# Tuning a nanobody against a Blautia YCII-related protein

The target is a YCII-related domain-containing protein from Blautia. The site is a stretch of beta strands with neighboring loops and a helical edge, mixing hydrophobic side chains with serines and acidic residues.

Target sequence: MKYVLIFSDGESIEAETCETRKEAHEKMVKSYEKYYPEDQNETWADMSYLGEESALLYLNGDGTCCWSIYAV

Starting nanobody: QVQLQESGGGLVQAGGSLRLSCAASAALSDNYFYGWYRQAPGKERAAAAAADHNGETRAADSVKGRFTISRDNAKNTVYLQMNSLKPEDTAVYYCAAFDFFSASFSYWGQGTQVTVSS

Backbone model:
């Protein structure tokens, strides 16, 4: 059984196949933390979230990143 | 075009409960994250609760434990159950659909007013 981690920044879509849900989730968390702005506005932080199979990150109101995990 | 229509707002006493409904004009899509957002007078719109395409739900810290989002795919409807309401919950509540592939909000409802009196 495989899992796909999908990332979108509104300009491009990236997909990565993972062997386990745990692997996909760990990659999602690392990617979310990598994109997280150091000076993130509190309003945009409240609109952002990091979940188990999806995530949504606002970049100080300058754009959005999102992640989604699918079983394939 | 998908249309979102909120209902269930109104005036309620502090400590009370309300259930908001967001009816979609088409079947709820697995490509969308559906959420409830609220805007109090003079403030920016903020997230209240959301459900993703897999059914995982989240609530903002300020409403955690009090608000619960759910979705009914058969009725094309998203719900927000609001319990233990406080005067600071007074706001216009909007339903919205976020498209994961375009990383943007595709649709917003017109909003429903919730007023919590002390």
């Amino acid at each position: 059984m495989k899992y796909v981690l999908i990332f979108s920044d509104g300009e491009s879509i990236e997909a990565e196949t993972c062997e386990t849900r745990k692997e996909a989730h760990e990659k999602m968390v690392k990617s979310y933390e990598k994109y997280y702005p150091e000076d993130q506005n509190e309003t945009w932080a409240d609109m952002s979230y990091l979940g188990e199979e999806s995530a949504l990150l606002y970049l100080n109101g300058d754009g959005t990143c999102c992640w989604s995990i699918y079983a394939v | 075009q998908v249309q979102l229509q909120e209902s269930g707002g109104g005036l309620v006493q502090a400590g009370g409960s309300l259930r908001l409904s967001c009816a979609a004009s088409a079947a709820l899509s697995d490509n969308y994250f559906y959420g409830w957002y609220r805007q109090a007078p003079g403030k920016e719109r903020a997230a209240a609760a959301a459900a993703d395409h897999n059914g995982e739900t989240r609530a903002a810290d300020s409403v955690k434990g009090r608000f619960t989002i759910s979705r009914d795919n058969a009725k094309n409807t998203v719900y927000l159950q609001m319990n233990s309401l406080k005067p600071e919950d007074t706001a216009v509540y909007y339903c919205a659909a976020f498209d994961f592939f375009s990383a943007s909000f595709s649709y917003w409802g017109q909003g429903t007013q919730v007023t919590v009196s002390s």

Every structure here is a computed model, and every binding outcome is a prediction, not a measurement. Residues are numbered sequentially along each chain, not by an antibody scheme.

At the start, the nanobody's CDR1 loop meets target Tyr49, CDR2 lies along the target segment from Tyr49 to Ser54, and CDR3 covers the strands around target Ser8 and Cys66. Each round tests a mutation against the working design, the best one so far.

1. Is F105L likely to make the binder stickier? Result: No, likely less sticky. Phe105 in CDR3 only grazes target Tyr58, and the leucine variant cannot be placed reliably, so the contacts do not explain the loss. Phenylalanine stays.

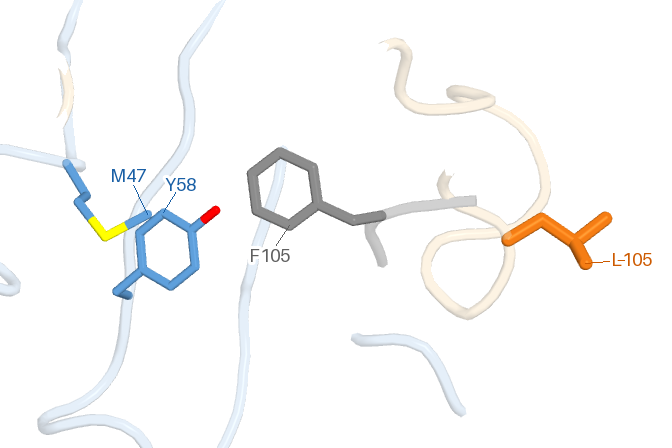
F105L overlaid on the earlier pose, with the old side chain gray, the new one orange, and target Met47 and Tyr58 blue. Only one of the repeated predictions is pictured each time, with dashes for its possible hydrogen bonds; only those that persist from model to model count as bonds in the text.

2. Is F101P a good or bad idea for binding? Result: Bad, as predicted binding drops. The backbone of Phe101 in CDR3 hydrogen-bonds to target Ser8. The variant's pose is uncertain, but proline restricts the backbone and lacks an amide hydrogen, either of which could disturb that bond.

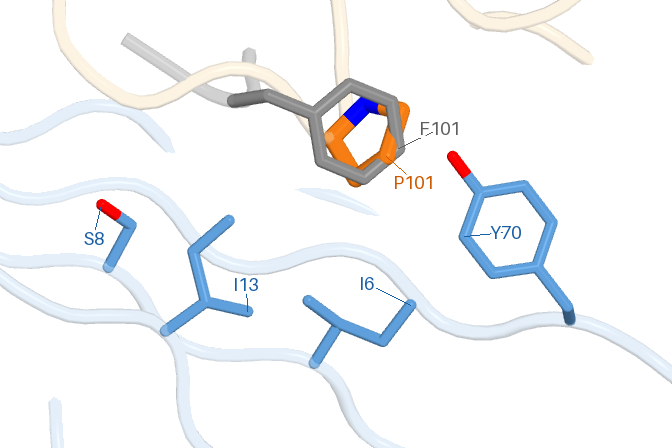
F101P with target Ile6, Ser8, Ile13 and Tyr70.

3. Is F101Y expected to enhance or reduce affinity? Result: It is expected to reduce it. Tyrosine could in principle keep the backbone bond to target Ser8, though no dependable pose shows this. Its added hydroxyl may suit the hydrophobic surroundings poorly. The binder keeps Phe101.

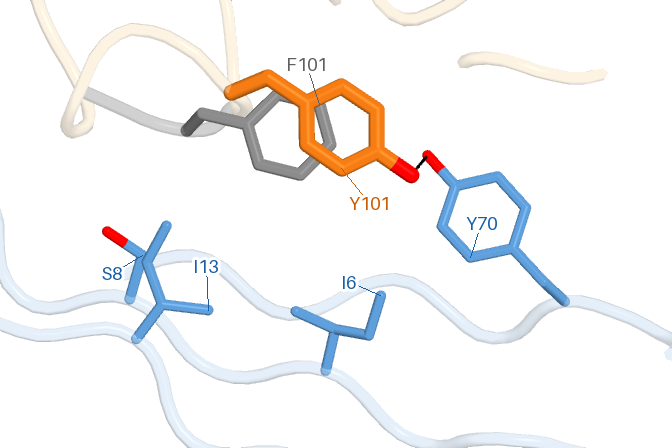
F101Y with target Ile6, Ser8, Ile13 and Tyr70.

4. Which binds more strongly, E56D or the working design? Result: Neither, as they are predicted to be about equal. Glu56 in CDR2 rests against target Gly51 and Glu52 and hydrogen-bonds to the backbone of target Glu52 and Glu53. Aspartate keeps the charge with less reach, but its contacts are unresolved. Glutamate stays.

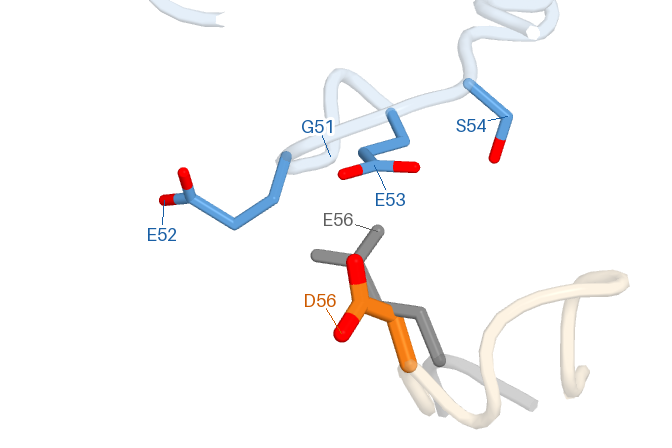
E56D beside target Gly51, Glu52 and Glu53.

5. What is the likely effect of E56G? Result: Likely no real change in binding. Glycine removes the side chain that lay against the target loop. No clear pose emerges, but the tie suggests that binder Glu56 adds little net benefit at this stage. The working design is unchanged.

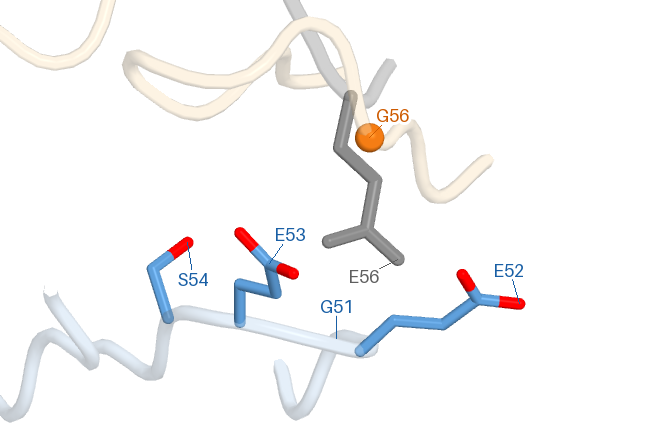
E56G beside target Gly51, Glu52 and Glu53.

6. Would A103V be preferred for engaging the target? Result: No, the working design is predicted to bind better. Ala103 in CDR3 nestles against target Ser8, Asp9 and Thr64. Branched valine may be too bulky there, although its placement is uncertain.

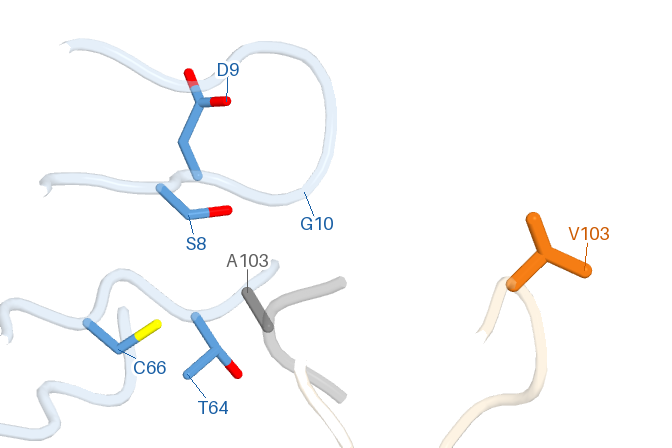
A103V overlaid on the earlier pose, near target Ser8, Asp9 and Thr64.

7. Is F105I likely to make the binder stickier? Result: No, binding is likely unchanged. Isoleucine brushes target Tyr58 just as phenylalanine does. Elsewhere, binder Phe100 gains contact with target Trp67, while binder Glu56 comes close to the similarly charged target Glu53. These effects may cancel, and the mutation is not kept.

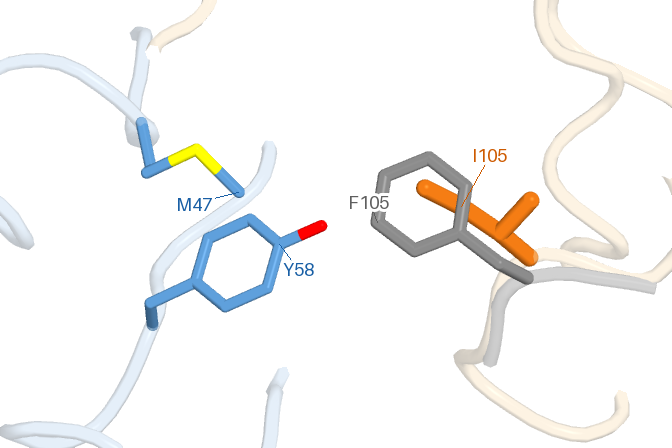
F105I with target Met47 and Tyr58.

8. Is F105E a good or bad idea? Result: Bad, with weaker binding predicted. The light contact with target Tyr58 offers little explanation, and the variant has no trustworthy pose. Charge may be unwelcome here, but leucine also loses, so hydrophobicity alone is not enough.

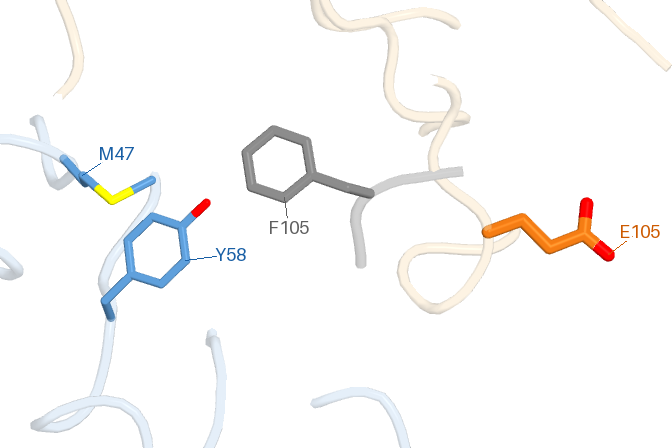
F105E overlaid on the earlier pose, near target Met47 and Tyr58.

9. Should R58I enhance or reduce affinity? Result: A reduction is expected. Arg58 in CDR2 lies against target Tyr49, and arginine's flat, charged tip generally pairs well with aromatic rings. Isoleucine has no such group, which may explain the loss, though the model cannot settle where it sits.

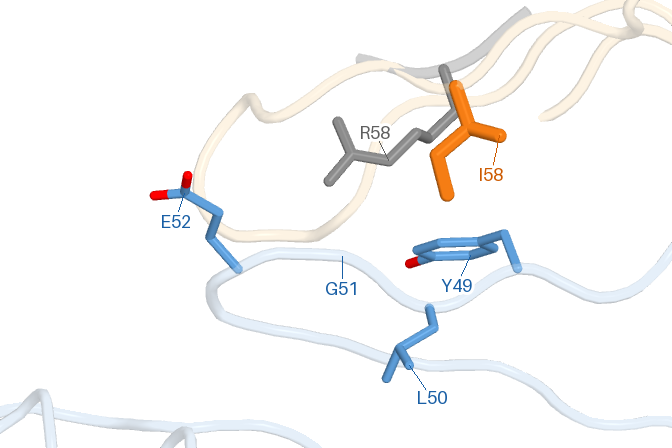
R58I overlaid on the earlier pose, near target Tyr49 and Gly51.

10. Which binds more strongly, N54E or the working design? Result: The working design, by prediction. Asn54 in CDR2 hydrogen-bonds to target Glu53. The variant's geometry is unclear, but repulsion between two neighboring carboxylates is a plausible cost.

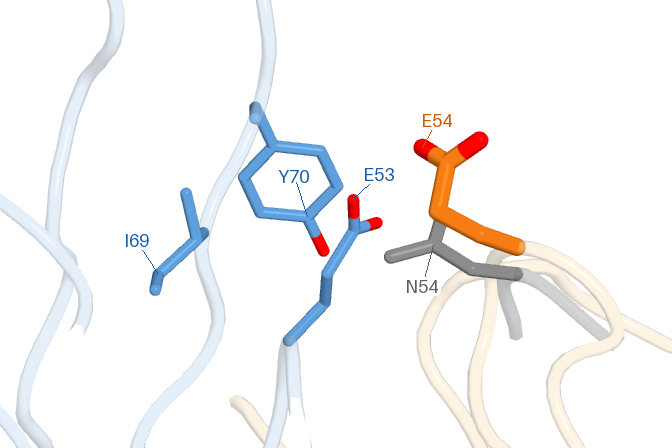
N54E with target Glu53, Ile69 and Tyr70.

11. What is the likely effect of F98N? Result: Likely little change in binding. Phe98 in CDR3 covers target Leu56, Thr64 and Cys66, so a small polar replacement might seem costly. With no reliable pose for the variant, the tie goes unexplained. Phenylalanine stays.

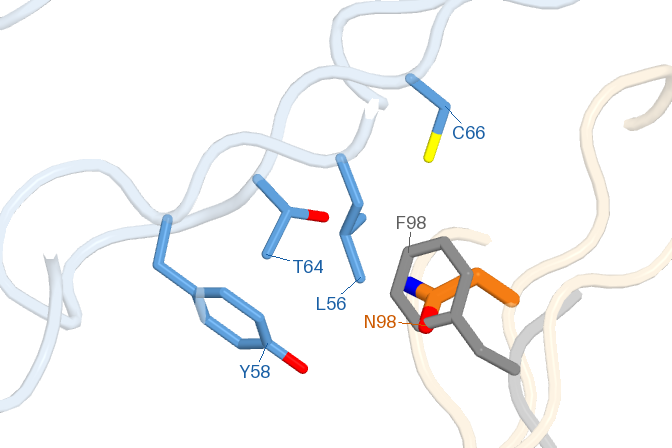
F98N with target Leu56, Thr64 and Cys66.

12. Would R58L be preferred over the working design? Result: No, it is predicted to bind less well. Its contacts cannot be assigned with confidence, but leucine fares as isoleucine does. This suggests that target Tyr49 favors a flat or polar partner over an aliphatic one at this position.

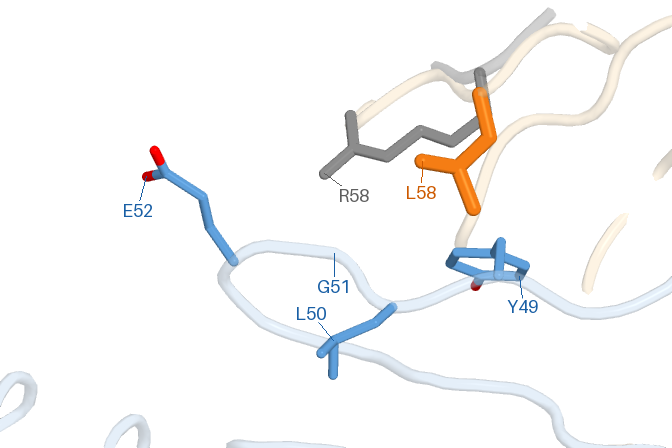
R58L overlaid on the earlier pose, near target Tyr49 and Gly51.

13. Is N54S likely to make the binder stickier? Result: Yes, likely much stickier. Binder Ser54 gives up asparagine's hydrogen bond to target Glu53 and simply sits against that residue, while binder Phe101 gains contact with target Tyr70. Given the loss with glutamate, a small, uncharged side chain may let the loops seat better. N54S enters the working design.

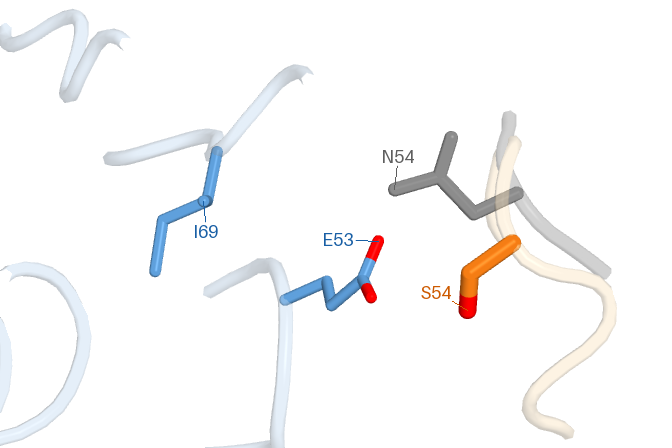
N54S with target Glu53 and Ile69.

14. Is F33E a good or bad idea? Result: Good, as predicted affinity rises. In the working design, Phe33 in CDR1 touches target Tyr49 and Leu56. Glutamate loses the leucine contact but still lies against the tyrosine and adds a hydrogen bond to it. That bond may outweigh the lost hydrophobic packing. F33E is carried forward.

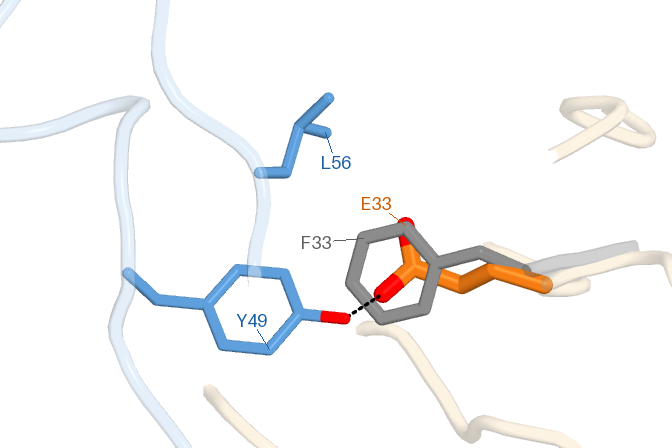
F33E with target Tyr49 and Leu56.

15. Is D52Y expected to enhance or reduce affinity? Result: It is expected to reduce it sharply. Asp52 in CDR2 touches and hydrogen-bonds to target Ser54. Tyrosine keeps the touch but bonds to target Ser68 instead. Binder His53 loses its contact with target Glu53 and its bond to the backbone of target Ile69, and binder Asp30 loses a backbone bond to target Tyr70. New bonds from CDR2 to target Glu53 apparently cannot compensate. The large ring may shift the loop, and aspartate stays.

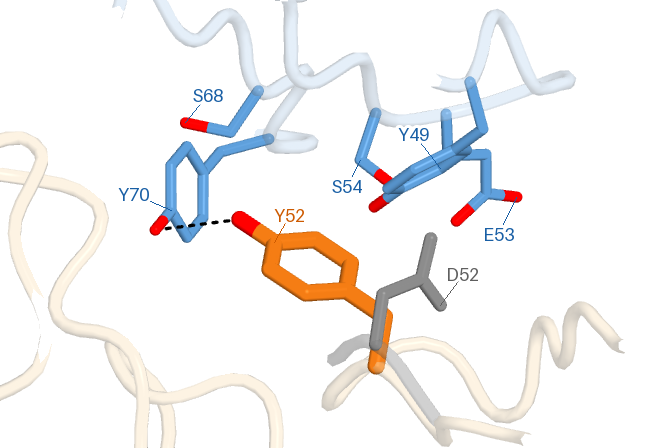
D52Y with target Glu53, Ser54, Ser68 and Tyr70.

16. Which binds more strongly, E56V or the working design? Result: The working design is predicted to be far stronger. Valine makes no lasting target contact, giving up glutamate's packing against target Gly51 and Glu52 and its bond to the latter's backbone. Binder Asp30, Asp52 and His53 also lose contacts. Since aspartate and glycine were tolerated earlier, valine's branching may distort the loop, or this position may matter more in the current design.

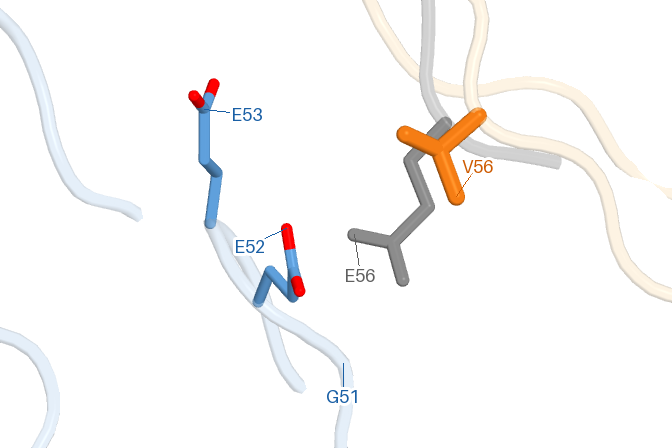
E56V beside target Gly51, Glu52 and Glu53.

17. What is the likely effect of R58H? Result: Likely a gain in binding. Histidine stays against target Tyr49 but drops the bond that arginine now makes to the backbone of target Met47. Binder Asp30 also loses its bond to target Tyr70. In exchange, framework residues Ala47 and Asp61 gain contact with target Met47 and Asp46, respectively. Unlike isoleucine or leucine, histidine remains flat and polar, and its compactness may let the framework approach. R58H is kept.

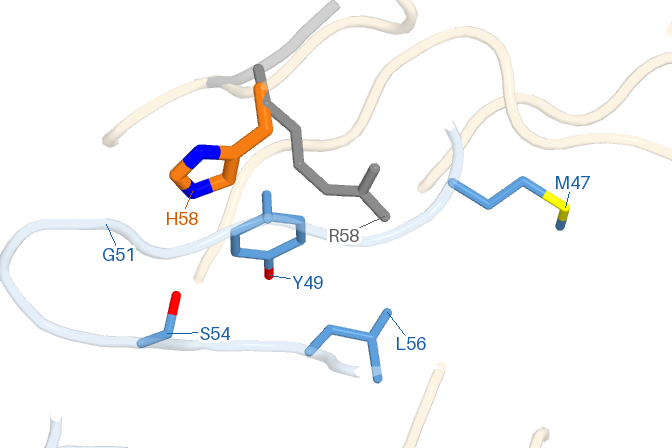
R58H with target Met47, Tyr49 and Gly51.

18. Would D52Q be preferred for engaging the target? Result: No, the working design is predicted to bind better. Glutamine touches target Ser54 without aspartate's hydrogen bond. Binder His53 loses its contacts with target Glu53 and Ile69, and binder Ser54 parts from target Glu53, although binder Glu56 gains a bond to that residue's backbone. As with tyrosine, a longer, neutral side chain seems to unsettle CDR2.

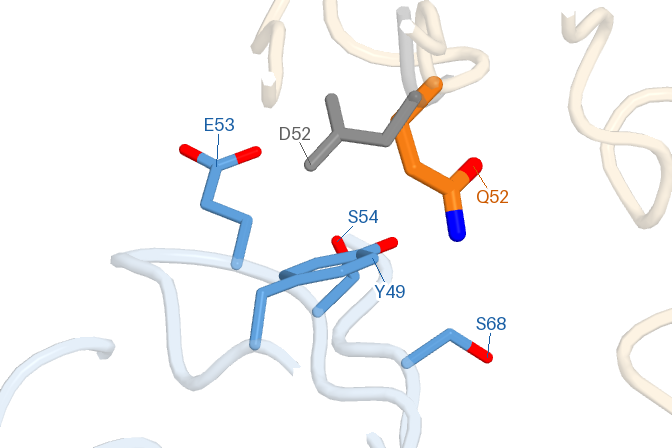
D52Q with target Tyr49, Glu53, Ser54 and Ser68.

The best design overall is F33E/N54S/R58H. It is predicted to bind far better than the starting nanobody, and its interface is modeled with confidence.

Final nanobody: QVQLQESGGGLVQAGGSLRLSCAASAALSDNYEYGWYRQAPGKERAAAAAADHSGETHAADSVKGRFTISRDNAKNTVYLQMNSLKPEDTAVYYCAAFDFFSASFSYWGQGTQVTVSS

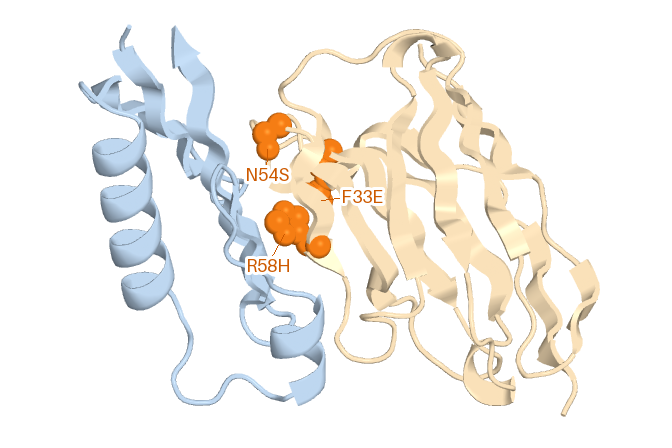
The final complex, with the target pale blue, the binder pale orange and the F33E/N54S/R58H side chains as orange spheres.

What does this target want from a binder? The predictions favor polar partners around target Tyr49: a hydrogen-bonding glutamate at binder position 33 and a compact histidine ring at 58. Along target Glu52 to Ser54, they favor a short aspartate at binder position 52, a small serine at 54 and a retained glutamate at 56. That arrangement leaves binder His53 against target Glu53, Ile69 and Tyr70.

CDR3 supplies hydrophobic cover. Binder Phe100 lies over target Cys66 to Ser68, while binder Phe101 meets target Ile6, Ile13 and Tyr70 and bonds through its backbone to target Ser8. The predictions favor keeping that phenylalanine at 101 and a small alanine at 103. Binder Phe98 also touches the strands, but looks replaceable in the starting design.

On the binder, the predictions argue against longer neutral residues at 52, glutamate at 54, valine at 56 or 103, isoleucine or leucine at 58, proline or tyrosine at 101, and leucine or glutamate at 105.